User: The target is an HTH arsR-type domain-containing protein from bacteria.

Target sequence: MLCELHADMCKIFSHPVRLRILGALRDGEECVKEIARKLGVGFGTVSPHLLMMKRRGVLLSRKDANRIYYRLAAPRMLEAFDLIRDILSERIRKQAQIVGGTRS

Starting minibinder: SSEEEEEDEGDAEAYEEMERKMDRHYDRIDAAMEEALAKASSGGSEEEIAAIYQATNDAYDQVVEEFAQ

Model: All structures and outcomes here are computed, with effects on binding inferred from predicted complexes rather than measured.

User: What does Y26→L do in the binder's first helix?

Model: It scores below the starting design. Y26 packs against the target's M52 and R55, whereas leucine keeps only R55. The smaller side chain probably cannot span both.

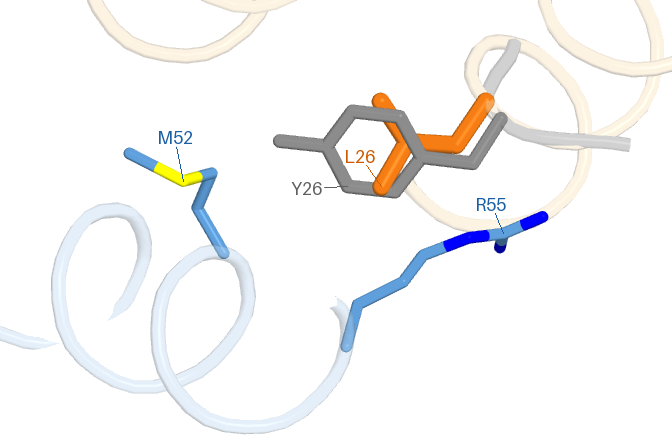
Y26→L beside the target's M52 and R55, with the old side chain gray, the new one orange and target residues blue. The close-ups each come from a single predicted structure, whose polar contacts are dashed; only those that persist from model to model count as bonds in the text.

User: What about D58→R + Q69→Y, in the second helix and the tail?

Model: The pair is expected to hurt. Position 58 makes no steady contact either way. Y69 still rests on the target's G44 and adds hydrogen bonds involving the backbone at G44 and T45. These gains do not explain the decline, and neither mutation can be blamed separately.

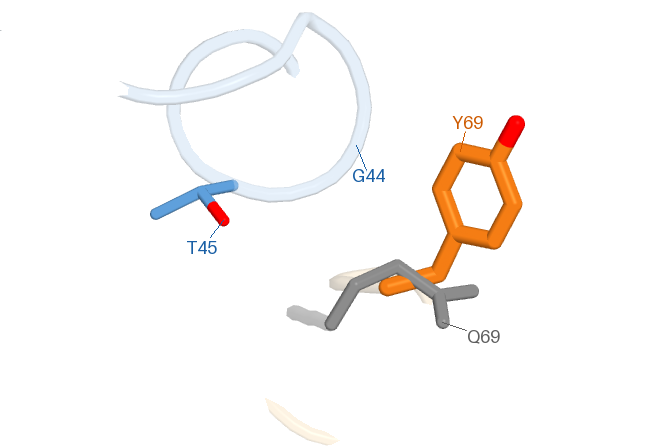
Q69→Y with the target's G44 and T45.

User: And N57→E in the second helix?

Model: It is predicted to impair binding. N57 packs against the target's K11 and hydrogen-bonds to R56. Glutamate might seem suited to those positive neighbors, but the variant has no reliable predicted placement, so the cause is uncertain.

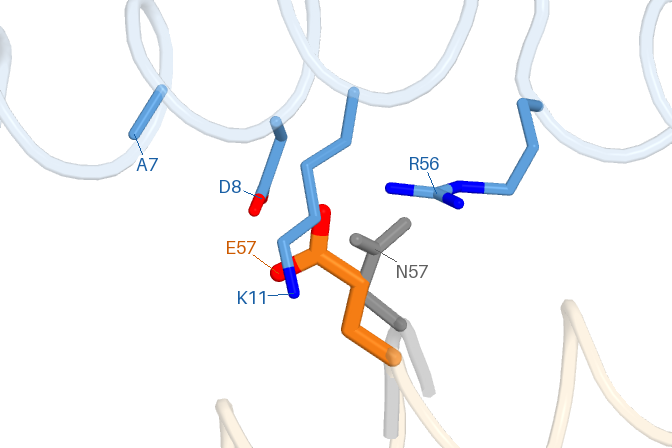
N57→E near the target's A7, D8, K11 and R56.

User: How does V64→H fare, further along that helix?

Model: The modelled interface deteriorates sharply. V64 nestles against the target's P48, H49 and M52. A larger, polar ring may fit poorly there, though the histidine variant cannot be positioned with confidence.

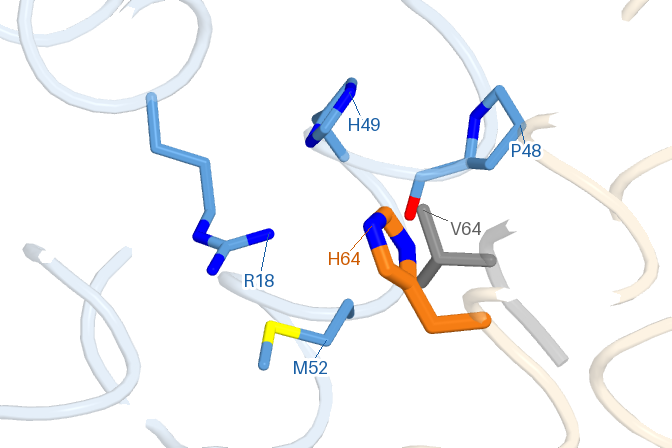
V64→H among the target's R18, P48, H49 and M52.

User: What comes of A50→T, earlier in the same helix?

Model: It scores about level with the start. Both side chains only graze the target's E4, so the starting design remains the best so far.

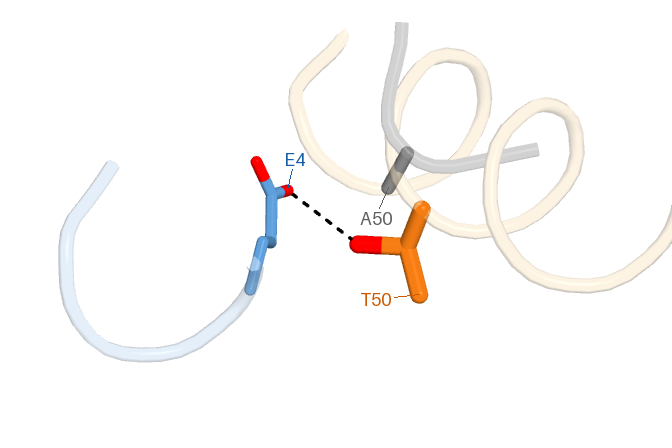
A50→T beside the target's E4.

User: What about A12→V + N57→H, one in each helix?

Model: The modelled interface improves, making this the best design so far. A12 has no steady contact, while valine reaches the target's N66 and I68. H57 stays against K11, without asparagine's hydrogen bond to R56 in this model. The binder's D8 also meets N66, and its Q54 hydrogen-bonds to K11. Extra nonpolar packing may help, but the mutations' contributions cannot be separated.

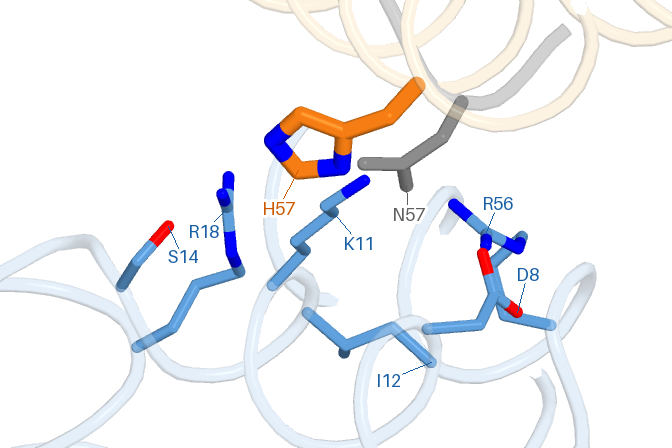
N57→H amid the target's D8, K11, I12, S14, R18 and R56.

User: With those carried forward, what does A50→L do?

Model: It scores below the best design so far. Leucine packs against the target's E4, where alanine has no steady contact, but the binder's E46 now also lies near E4. Repulsion between the acids may outweigh the added packing.

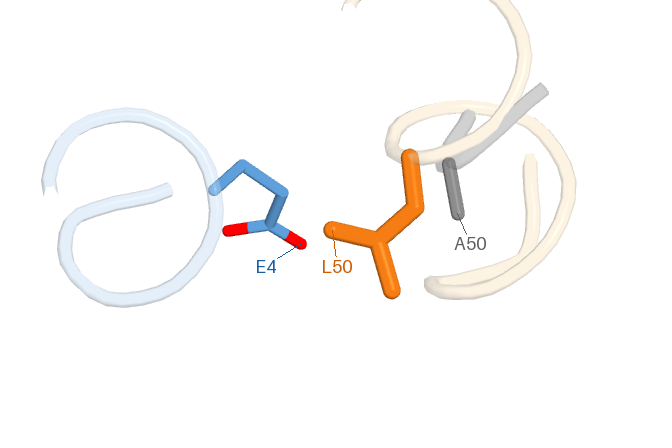
A50→L next to the target's E4.

User: And Y15→H in the first helix?

Model: This is predicted to improve binding, and it is kept. Tyrosine packs against the target's V32, F43, S47, L51, I68 and Y70, hydrogen-bonding to Y70. Histidine gives up V32, retains the rest and adds a hydrogen bond to S47, while the binder's D11 gains contact with F43. The compact ring may better serve this pocket's mix of nonpolar surfaces and hydroxyls.

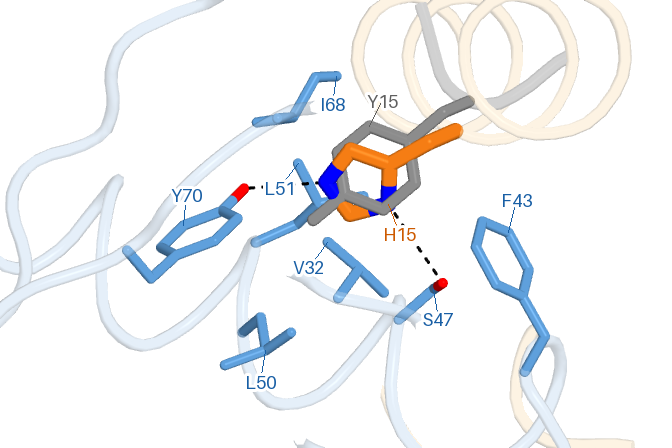
Y15→H among the target's V32, F43, S47, L50, L51, I68 and Y70.

User: How about E5→S, near the binder's N-terminus?

Model: The modelled interface is essentially unchanged. Either residue merely brushes the target's N66, and the mutation is not retained.

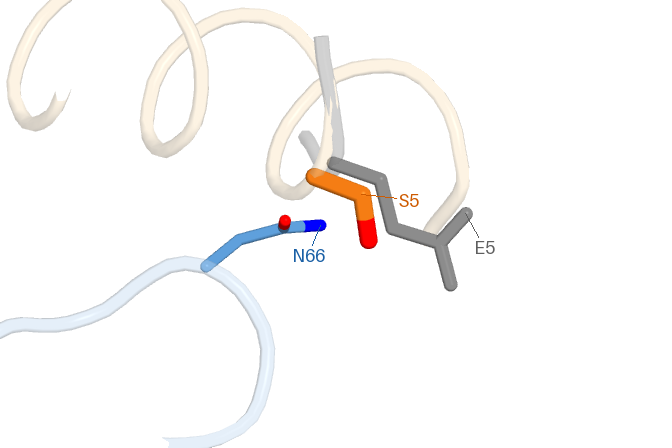
E5→S near the target's N66.

User: What happens with E16→F in the first helix?

Model: It is expected to hurt. E16 forms a salt bridge with the target's K63. Phenylalanine packs against K63 and I68 instead, which apparently does not repay the lost charge pairing.

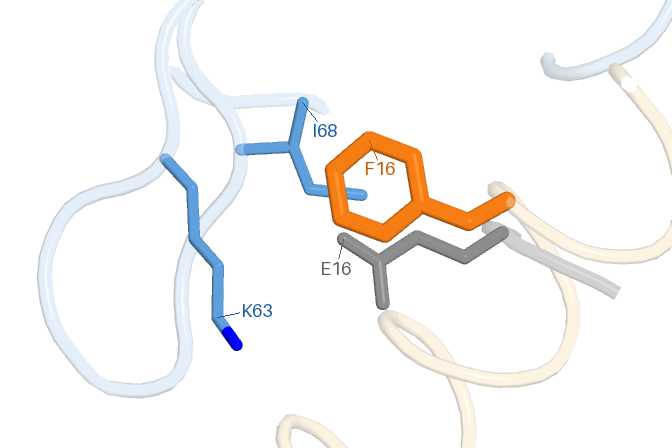
E16→F with the target's K63 and I68.

User: And E5→L + F67→I, at opposite ends of the binder?

Model: Together they score below the best design so far. L5 loses a faint touch on the target's N66, and I67 still meets P48. An aromatic ring may cover proline better, but the pairing leaves that unproven.

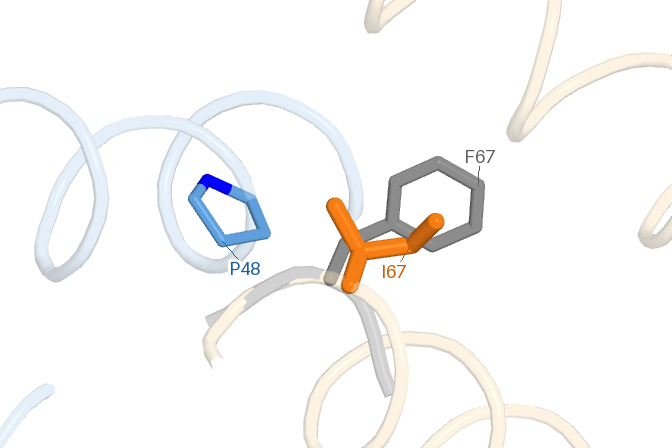
F67→I against the target's P48.

User: What about E19→D + A68→K, in the first helix and the tail?

Model: Predicted binding stays about the same. Aspartate preserves the packing on the target's L51 and the salt bridge with K54. K68 rests on P48, which alanine only skims, with no net gain for the pair.

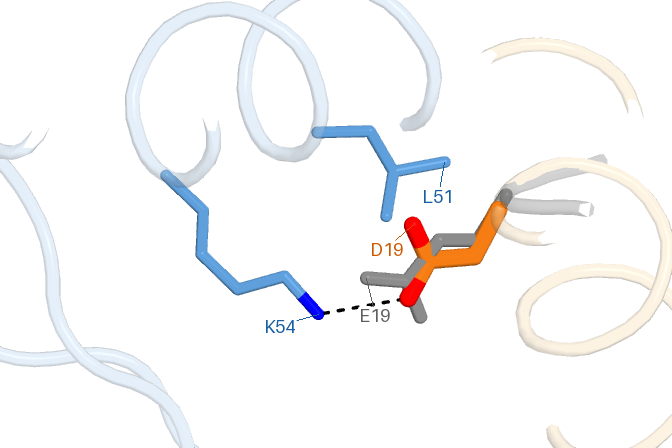
E19→D beside the target's L51 and K54.

User: What does Y26→E do?

Model: The modelled interface deteriorates. Glutamate gains a salt bridge with the target's R55 but loses M52, as leucine does. The binder's D23, D27 and D30 already pair with R55, so another acid probably offers less than tyrosine's packing.

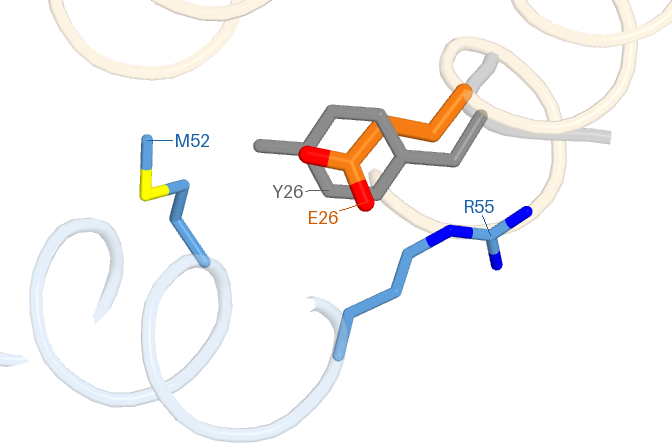
Y26→E with the target's M52 and R55.

User: And D23→E, a helical turn away?

Model: It scores on a par with the best design so far and is not kept. The salt bridge with the target's R55 persists, with some added packing, suggesting that either acid will serve.

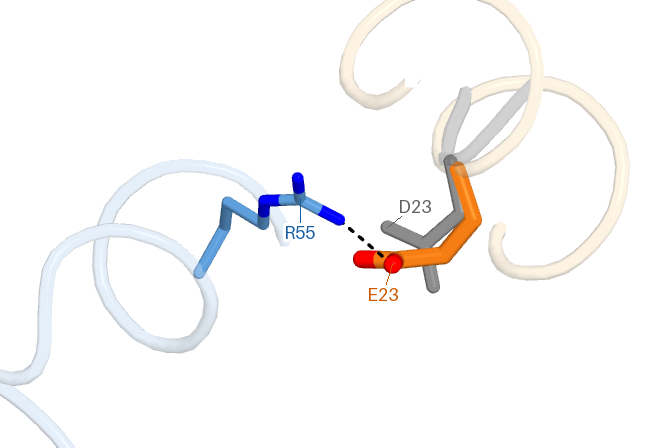
D23→E beside the target's R55.

User: How does E65→G + F67→Y fare, late in the second helix?

Model: It makes little predicted difference. Glycine gives up only a marginal contact with the target's H15, and tyrosine lies against P48 as phenylalanine does, consistent with either ring fitting there.

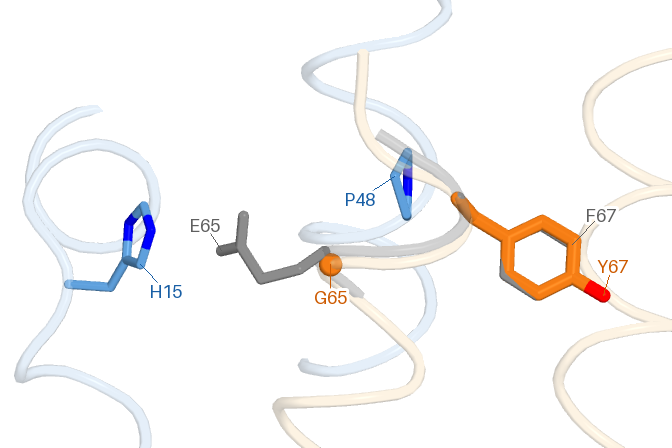
F67→Y and E65→G near the target's H15 and P48.

User: What about Y53→R in that helix?

Model: It scores above the best design so far and takes its place. Y53 has no steady contact, whereas arginine forms salt bridges with the target's E4 and D8. Its long, positive side chain appears to complement this acidic stretch of helix.

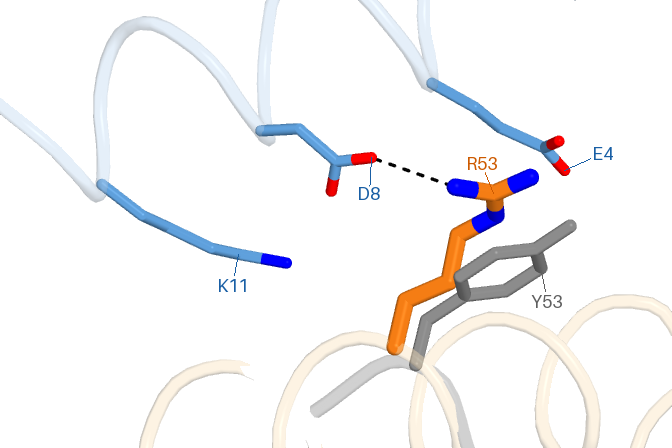
Y53→R near the target's E4, D8 and K11.

User: And D23→E + V64→I?

Model: The pair is predicted to impair binding severely. E23 keeps its salt bridge with the target's R55, and I64 still touches P48, H49 and M52, but the binder's Y60 loses contact with R55. Since D23→E alone is neutral on the previous best design, isoleucine is the likelier cause, perhaps by crowding a tight site.

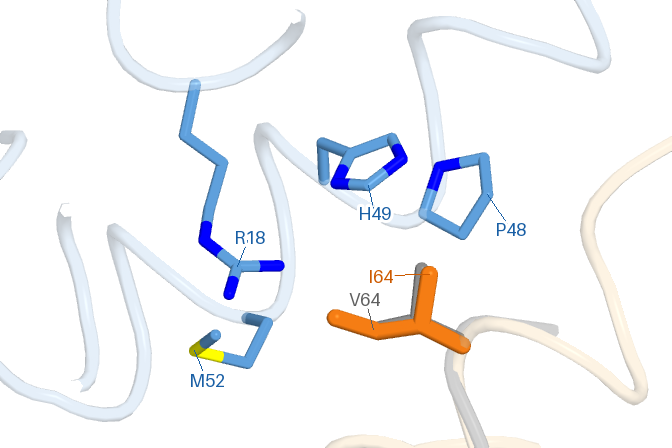
V64→I among the target's R18, P48, H49 and M52.

User: Which design is best overall?

Model: The one carrying A12→V + Y15→H + Y53→R + N57→H. It scores far above the start, and its interface is predicted with confidence.

Final sequence: SSEEEEEDEGDVEAHEEMERKMDRHYDRIDAAMEEALAKASSGGSEEEIAAIRQATHDAYDQVVEEFAQ

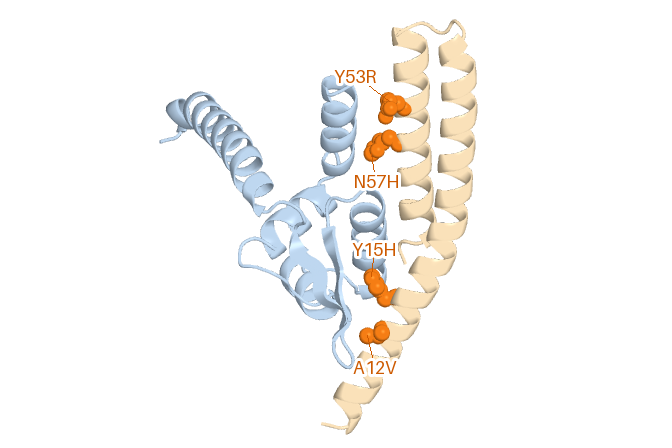
The whole final complex, with the target pale blue, the binder pale orange and side chains that differ from the start as orange spheres.

User: What does this target want from a binder?

Model: The predictions favor closely fitted packing around the target's P48, L51 and M52, supplied by the binder's M18, M22, Y26, Y60, V64 and F67. Position 64 does best with a small valine, 26 with a tyrosine that reaches M52, and 67 possibly with an aromatic ring. At 15, histidine is preferred, hydrogen-bonding to the target's S47 and Y70. V12 and H57 are favored as a pair, and in the final model H57 hydrogen-bonds to the target's R56 and the backbone of K11.

Around this core, the models favor complementary charges: binder acids at 16 for K63, at 19 for K54, at 23, 27 and 30 for R55 and at 61 for R18, plus arginine at 53 for the target's E4 and D8.

They argue against enlarging V64, replacing Y26 with leucine or glutamate, putting glutamate at 57 or leucine at 50, and trading the E16 salt bridge for aromatic packing.